Biochemist: The target is a Roadblock/LAMTOR2 domain-containing protein from Gemmatimonadota.

Target sequence: MTPPVSESARTLFATAIGEAEQTALLLDSSGAPLAGSYIDHRGRDISDEIGAALSGVSTEVSRSMRLLSIGRWTAVVVETDAATIALAPAAEDAVVLLASSSTVPLGLVRRVLTRSVALAINWMRGRV

Starting minibinder: EEDVREELEEVLREFGFPRIRFTFVGSDDGKRKPIKVFHFTIDSHMSVEEIVDRIFRFISKPIAKALAKLLKVLRIIREDEED

Structural biologist: The structures of the complexes and the effects on binding are all computed, not measured.

Biochemist: The first variant combines I20R, K36L and V73I. What do the original residues touch?

Structural biologist: The binder's strand residues Ile20 and Lys36 rest on target Thr80 and Ile70, respectively, and its helical Val73 meets target Ile50, Leu54 and Ile85. Predicted binding is much weaker, and no reliable pose emerges. A charge replacing a hydrophobic contact, or crowding at position 73, could be responsible. The starting design remains the baseline.

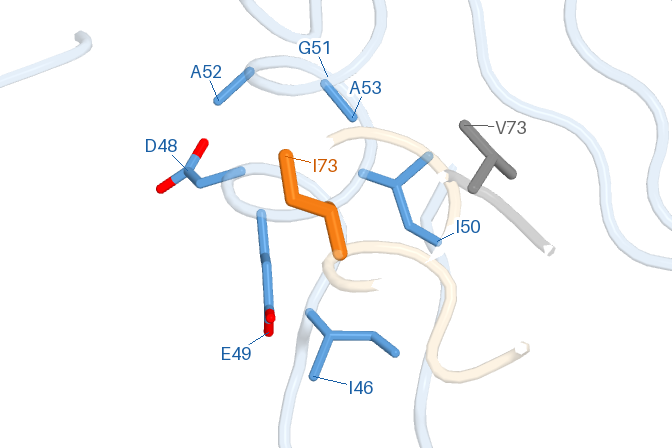
V73I, overlaid on the earlier pose near target Glu49, Ile50 and Ala53, with the old side chain gray, the new one orange and target residues blue. Only one of the repeated predictions is pictured each time, with dashes for its possible hydrogen bonds; some don't hold up in repeat predictions, and the text doesn't count them.

Biochemist: What about I63E, in the binder's third helix?

Structural biologist: Ile63 lies against target Ser64 and Leu68, and its backbone hydrogen-bonds to Ser64. Predicted binding is stronger, so this becomes the baseline. Glu63 only grazes those residues, which hardly explains the gain. Changes along the binder's first strand may contribute: Arg21 gains a salt bridge to target Glu79, and Phe22 reaches target Val76, although some other packing is lost.

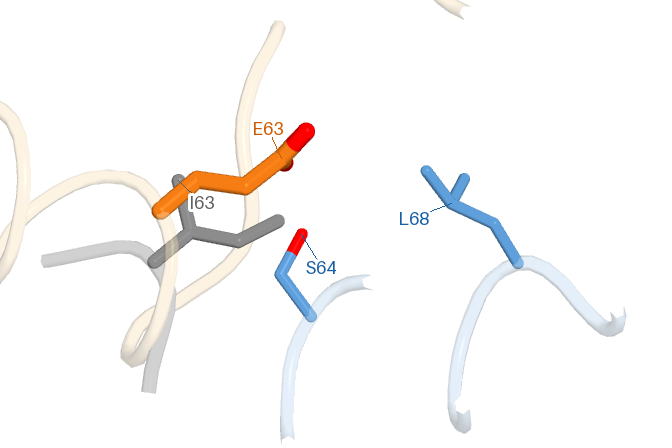
I63E beside target Ser64 and Leu68.

Biochemist: And D83N, at the binder's C-terminus?

Structural biologist: Asp83 rests against target Arg42. Predicted binding is essentially unchanged, and Asp stays. Asn83 just brushes target His41, suggesting that the terminal contact with Arg42 contributes little.

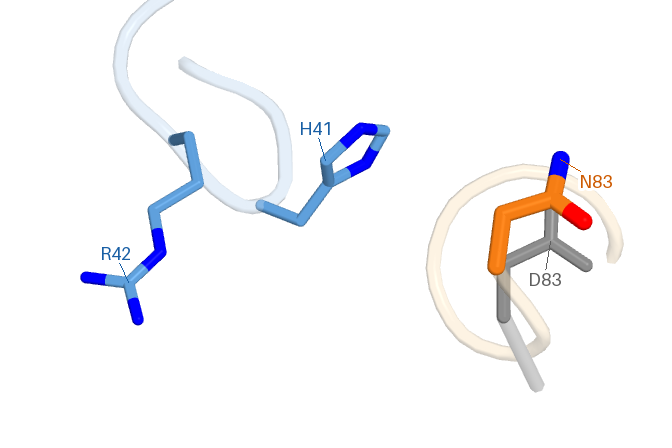
D83N with target His41 and Arg42.

Biochemist: What does S27E do in the first strand?

Structural biologist: Ser27 pairs with target Arg72 through backbone hydrogen bonding. The variant leaves predicted binding about the same and is not kept. Glu27 preserves the pairing, adds a salt bridge to Arg72 and touches target Thr74. Water may compete well enough to cancel the benefit of that ion pair.

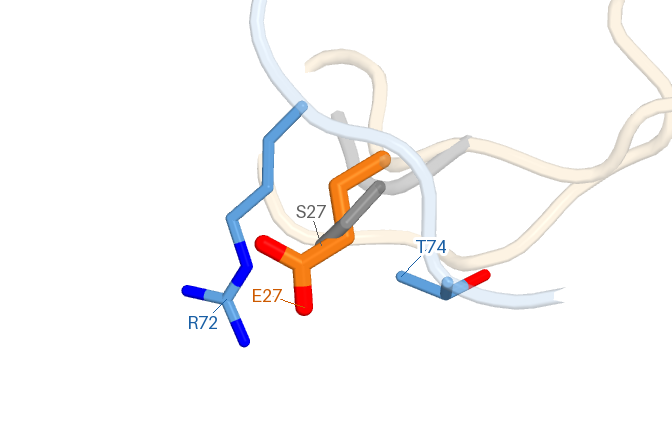
S27E with target Arg72 and Thr74.

Biochemist: How does K65R fare?

Structural biologist: Lys65, in the third helix, leans on target Glu60. Predicted binding holds steady, so Lys stays. Arg makes the same contact, and either long, positive side chain seems to suit this acidic neighbor.

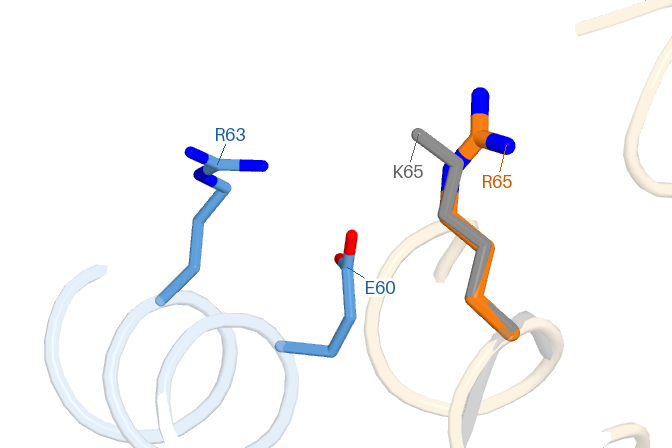
K65R near target Glu60 and Arg63.

Biochemist: Suppose position 63 is shortened, with E63D?

Structural biologist: Glu63 has only a light contact with target Ser64 and Leu68. With Asp, predicted binding is weaker, and Glu is retained. Asp63 packs against target Ser64 and Leu67 and makes a backbone hydrogen bond to Ser64, so local contacts don't explain the loss. Binder Phe22 and Phe24 do lose contact with target Val76 and Ser64, and Asp's poorer fit to helices may matter.

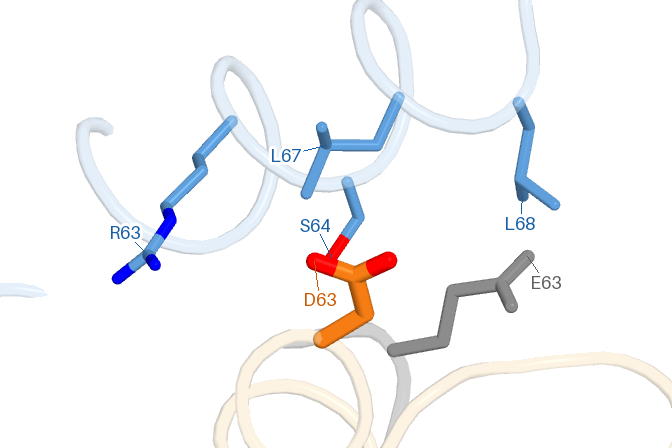
E63D among target Arg63, Ser64, Leu67 and Leu68.

Biochemist: What happens with F17L, A66V and D83N together?

Structural biologist: The binder's loop residue Phe17 sits on target Thr80, helical Ala66 scarcely reaches target Val57, Glu60 and Val61, and Asp83 touches target Arg42. Predicted binding strengthens, and all three enter the baseline. Leu17 keeps the Thr80 contact, Val66 packs against Glu60 and Val61, and Asn83 makes little contact. Valine plausibly fills space that alanine leaves empty. D83N is neutral alone, but the other two substitutions can't be separated.

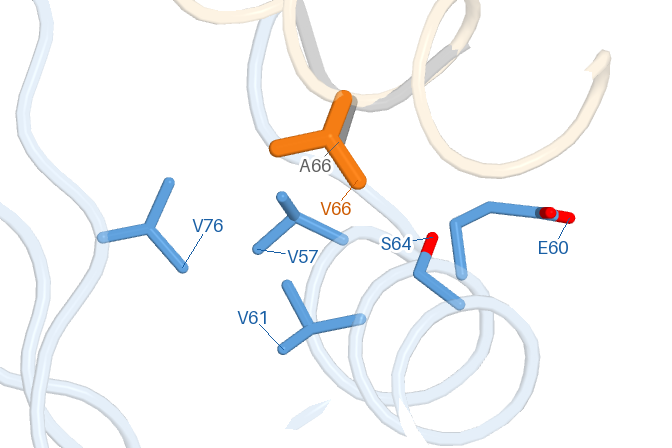
A66V with target Val57, Glu60, Val61, Ser64 and Val76.

Biochemist: How about V25I, S27E and D80A?

Structural biologist: Binder Val25 pairs with the target strand at Thr74 and Ala75, and Ser27 does so at Arg72. Helical Asp80 touches target Ile46 and Asp40, a like charge, and its backbone bonds to target His41. Predicted binding barely moves, and the baseline stands. The backbone bonds persist, Glu27 again forms its salt bridge, and Ala80 keeps the packing without the repulsion. Each change may be minor, or their effects may cancel.

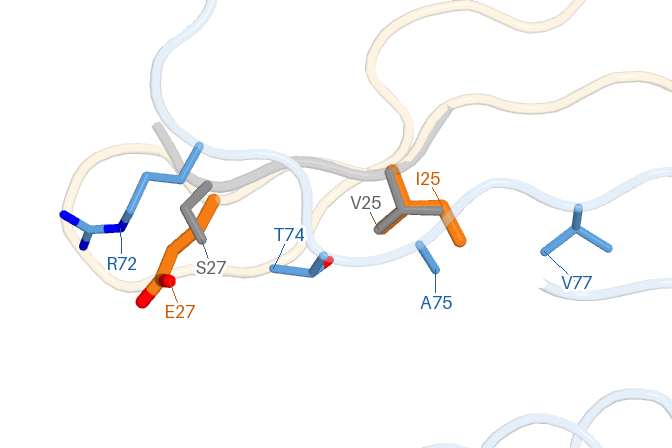
V25I and S27E along target Arg72, Thr74, Ala75 and Val77.

Biochemist: What about P18R, in the loop before the first strand?

Structural biologist: Pro18 rests on target Asp81. Here predicted binding is stronger, and Arg18 is carried forward. Its backbone hydrogen-bonds to Asp81, while binder Ser27 gains backbone pairing with target Ile70. Unlike proline, arginine has a backbone NH to donate. Its positive charge may also suit the nearby acid, though no salt bridge appears.

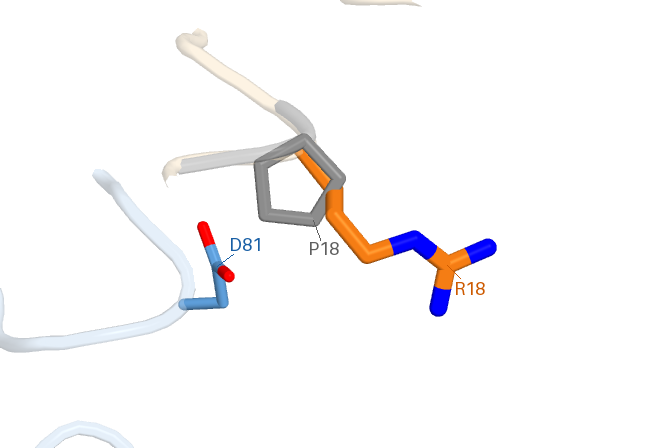
P18R beside target Asp81.

Biochemist: And R18Y at the same position?

Structural biologist: Arg18 has that backbone bond to target Asp81. Tyrosine weakens predicted binding, so Arg stays. Tyr18 makes the same bond, which therefore can't be the whole story. The missing charge may matter, as may the loss of binder Ser27's pairing with target Ile70 and binder Phe24's contact with target Leu68.

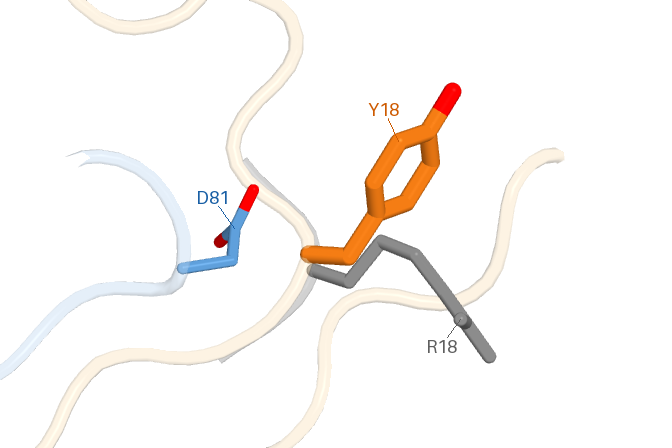
R18Y beside target Asp81.

Biochemist: What comes of R21Y, L67M and L70E?

Structural biologist: Binder Arg21 holds target Glu79 by backbone pairing and a salt bridge. In the third helix, Leu67 touches target Val78, and Leu70 touches target Val78 and Leu87. Predicted binding is far weaker, with no trustworthy pose, and the variant is dropped. Burying glutamate in a hydrophobic patch is a likely cost, as is removing the salt bridge, but neither is tested alone.

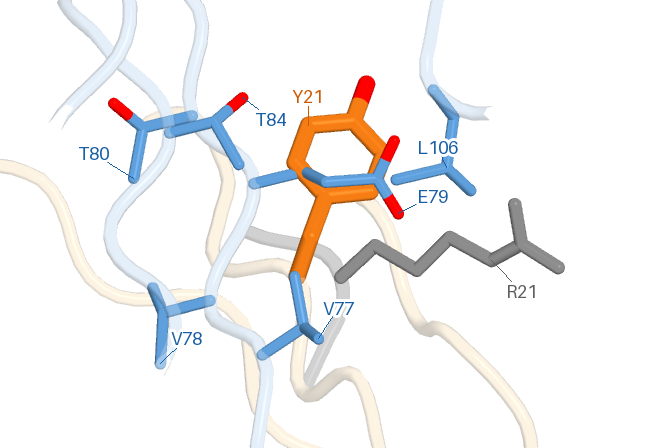
R21Y, overlaid on the earlier pose near target Val77, Val78, Glu79 and Thr80.

Biochemist: Does T23S change anything?

Structural biologist: Thr23, in the first strand, pairs with the backbone of target Val77. Predicted binding is much the same, and Thr remains. Serine keeps the pairing, so threonine's methyl group seems dispensable.

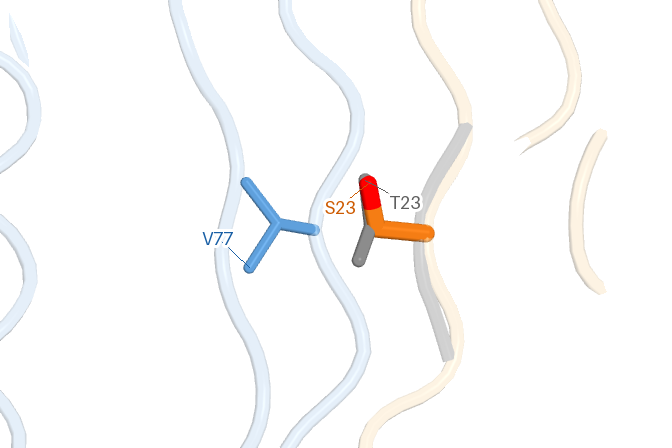
T23S opposite target Val77.

Biochemist: And N83E?

Structural biologist: Asn83 hardly touches target Arg42. There is no real change in predicted binding, and Asn is kept. Glu83 merely skims target His41, consistent with a loosely held terminus.

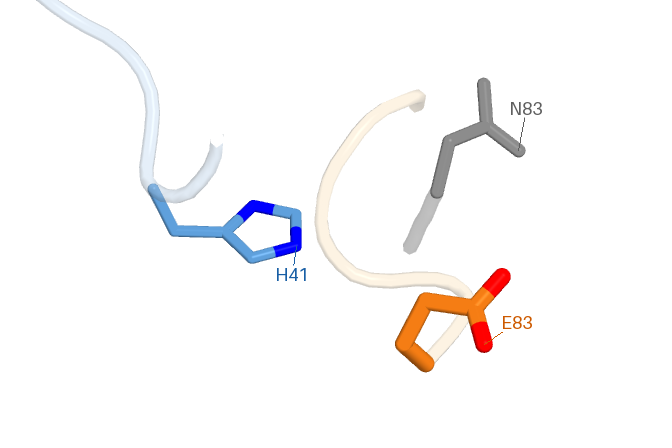
N83E near target His41, with the old binder overlaid on the new pose.

Biochemist: What if K69W and I77Y accompany N83E?

Structural biologist: In the third helix, Lys69 hydrogen-bonds to the backbone of target Ser55 and lies on target Val57, while Ile77 meets target Tyr38. Asn83 grazes target Arg42. Predicted binding comes out weaker, leaving the baseline in place. Trp69 covers target Gly56, Val57 and Glu60, Tyr77 spreads over target Tyr38, Asp40, Ala83 and Ala99, and Glu83 stays peripheral. However, the Ser55 bond disappears, as does binder Lys65's salt bridge to Glu60. The added bulk may not repay those polar losses.

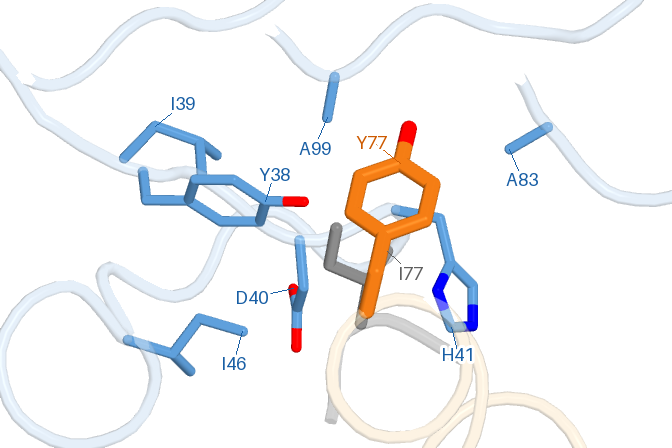
I77Y among target Tyr38, Asp40, His41, Ala83 and Ala99.

Biochemist: How does F22W do?

Structural biologist: The binder's strand residue Phe22 packs against target Val76 and Val78. The result is weaker predicted binding, so Phe stays. Trp22 touches both valines too, but farther along, binder Gly26 and Ser27 lose hydrogen bonds to target Thr74 and Ile70. The larger ring may nudge the strand out of position.

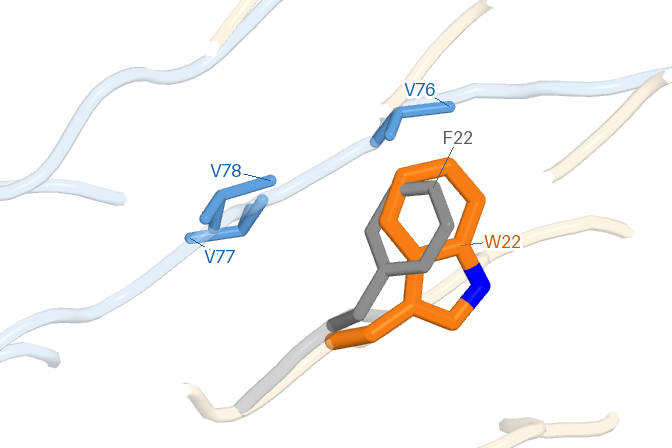
F22W against target Val76, Val77 and Val78.

Biochemist: What about L17F, P62K and L71K?

Structural biologist: Binder Leu17 touches target Thr80. In the third helix, Pro62 nestles against target Arg63 and Leu67 with a backbone bond to target Ser64, and Leu71 lightly contacts target Val78 and Thr80. Predicted binding weakens sharply, and none is kept. Phe17 still meets Thr80, Lys62 trades the backbone bond for a salt bridge to target Glu60, and Lys71 finds no stable partner. Binder Phe24 also loses target Ser64 and Leu68. Either lysine might unsettle the helix's seating.

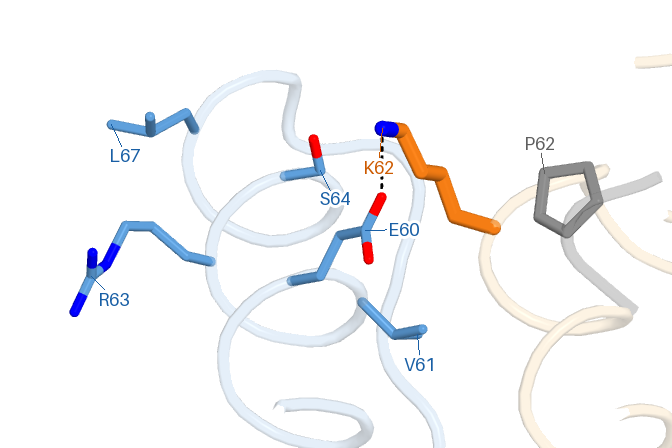
P62K near target Glu60, Arg63, Ser64 and Leu67.

Biochemist: And P34R, L70I and D80A?

Structural biologist: Pro34, in the binder's second strand, sits on target Ile70. Binder Leu70 contacts target Val78 and Leu87, and Asp80 lies against the like-charged target Asp40. Predicted binding is stronger, making this the baseline. Arg34 keeps its packing and hydrogen-bonds to the backbone of target Ser69. Binder Ile70 additionally reaches target Ile85. Ala80 removes the repulsion, touches target Ile46 and bonds through its backbone to target His41. Each could help, although D80A also appears in an earlier, neutral combination.

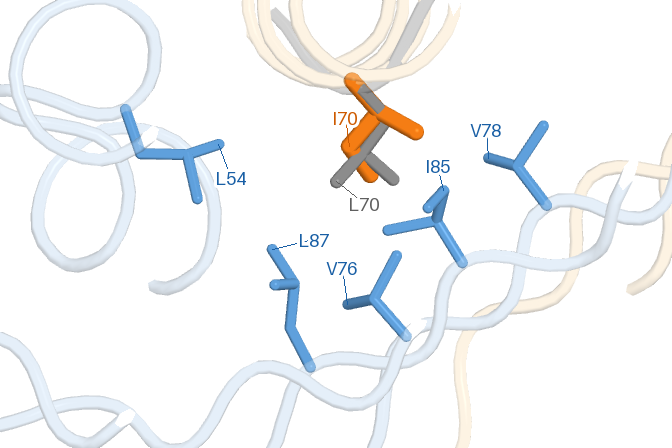
L70I among target Leu54, Val76, Val78, Ile85 and Leu87.

Biochemist: What do F15D, F22K and V25I give?

Structural biologist: The binder's loop residue Phe15 touches target Ala82, Phe22 covers target Val76 and Val78, and Val25 pairs with target Thr74 and Ala75. Predicted binding is weaker, and the baseline holds. Asp15 has no lasting contact, Lys22 retains only Val78, and Ile25 preserves the pairing. Exchanging two aromatic rings for charges at nonpolar contacts is the likely cost.

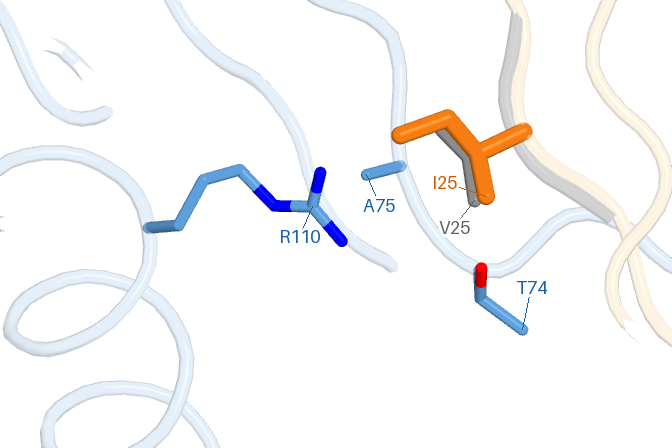
V25I with target Thr74, Ala75 and Arg110.

Biochemist: Which design is best overall?

Structural biologist: The one carrying F17L, P18R, P34R, I63E, A66V, L70I, D80A and D83N. Its predicted binding is much stronger than the starting design's, and its interface is modelled with confidence.

Final sequence: EEDVREELEEVLREFGLRRIRFTFVGSDDGKRKRIKVFHFTIDSHMSVEEIVDRIFRFISKPEAKVLAKILKVLRIIREAEEN

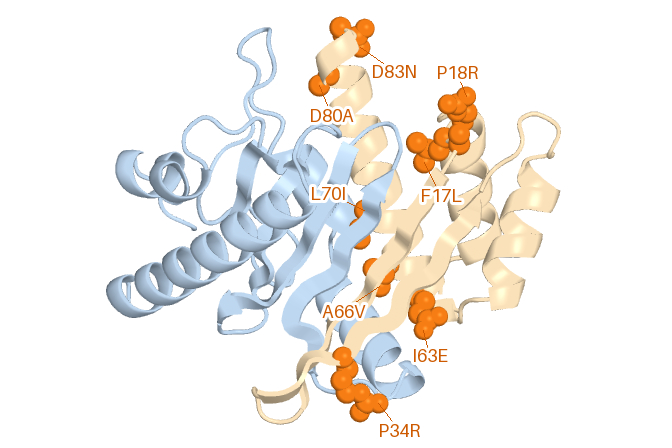
The final complex, with the target pale blue, the binder pale orange and side chains that differ from the start as orange spheres.

Biochemist: So what does this target want from a binder?

Structural biologist: The predictions favor a strand and a helix working together. Binder residues 21 to 27 pair with the target's strand from Glu79 back to Arg72, with Phe22 and Phe24 supplying hydrophobic packing. Phe is preferred over Trp at 22, while Ser or Thr serves at 23. Along the helix, aliphatic side chains at binder positions 66, 67, 70, 73, 74 and 77 cover a surface that includes target Ile50, Leu54, Val61, Val78, Ile85 and Leu87.

Around that core, the predictions favor binder Arg18 and Arg21 near target Asp81 and Glu79, Lys or Arg at 65 beside target Glu60, and Glu at 63. The best design also has Pro62, Lys69, Arg34 and Ala80, though their individual contributions are untested. Position 83 tolerates Asp, Asn or Glu. The models argue against charges on the hydrophobic face, and against bulky rings that add contact at the expense of hydrogen bonds.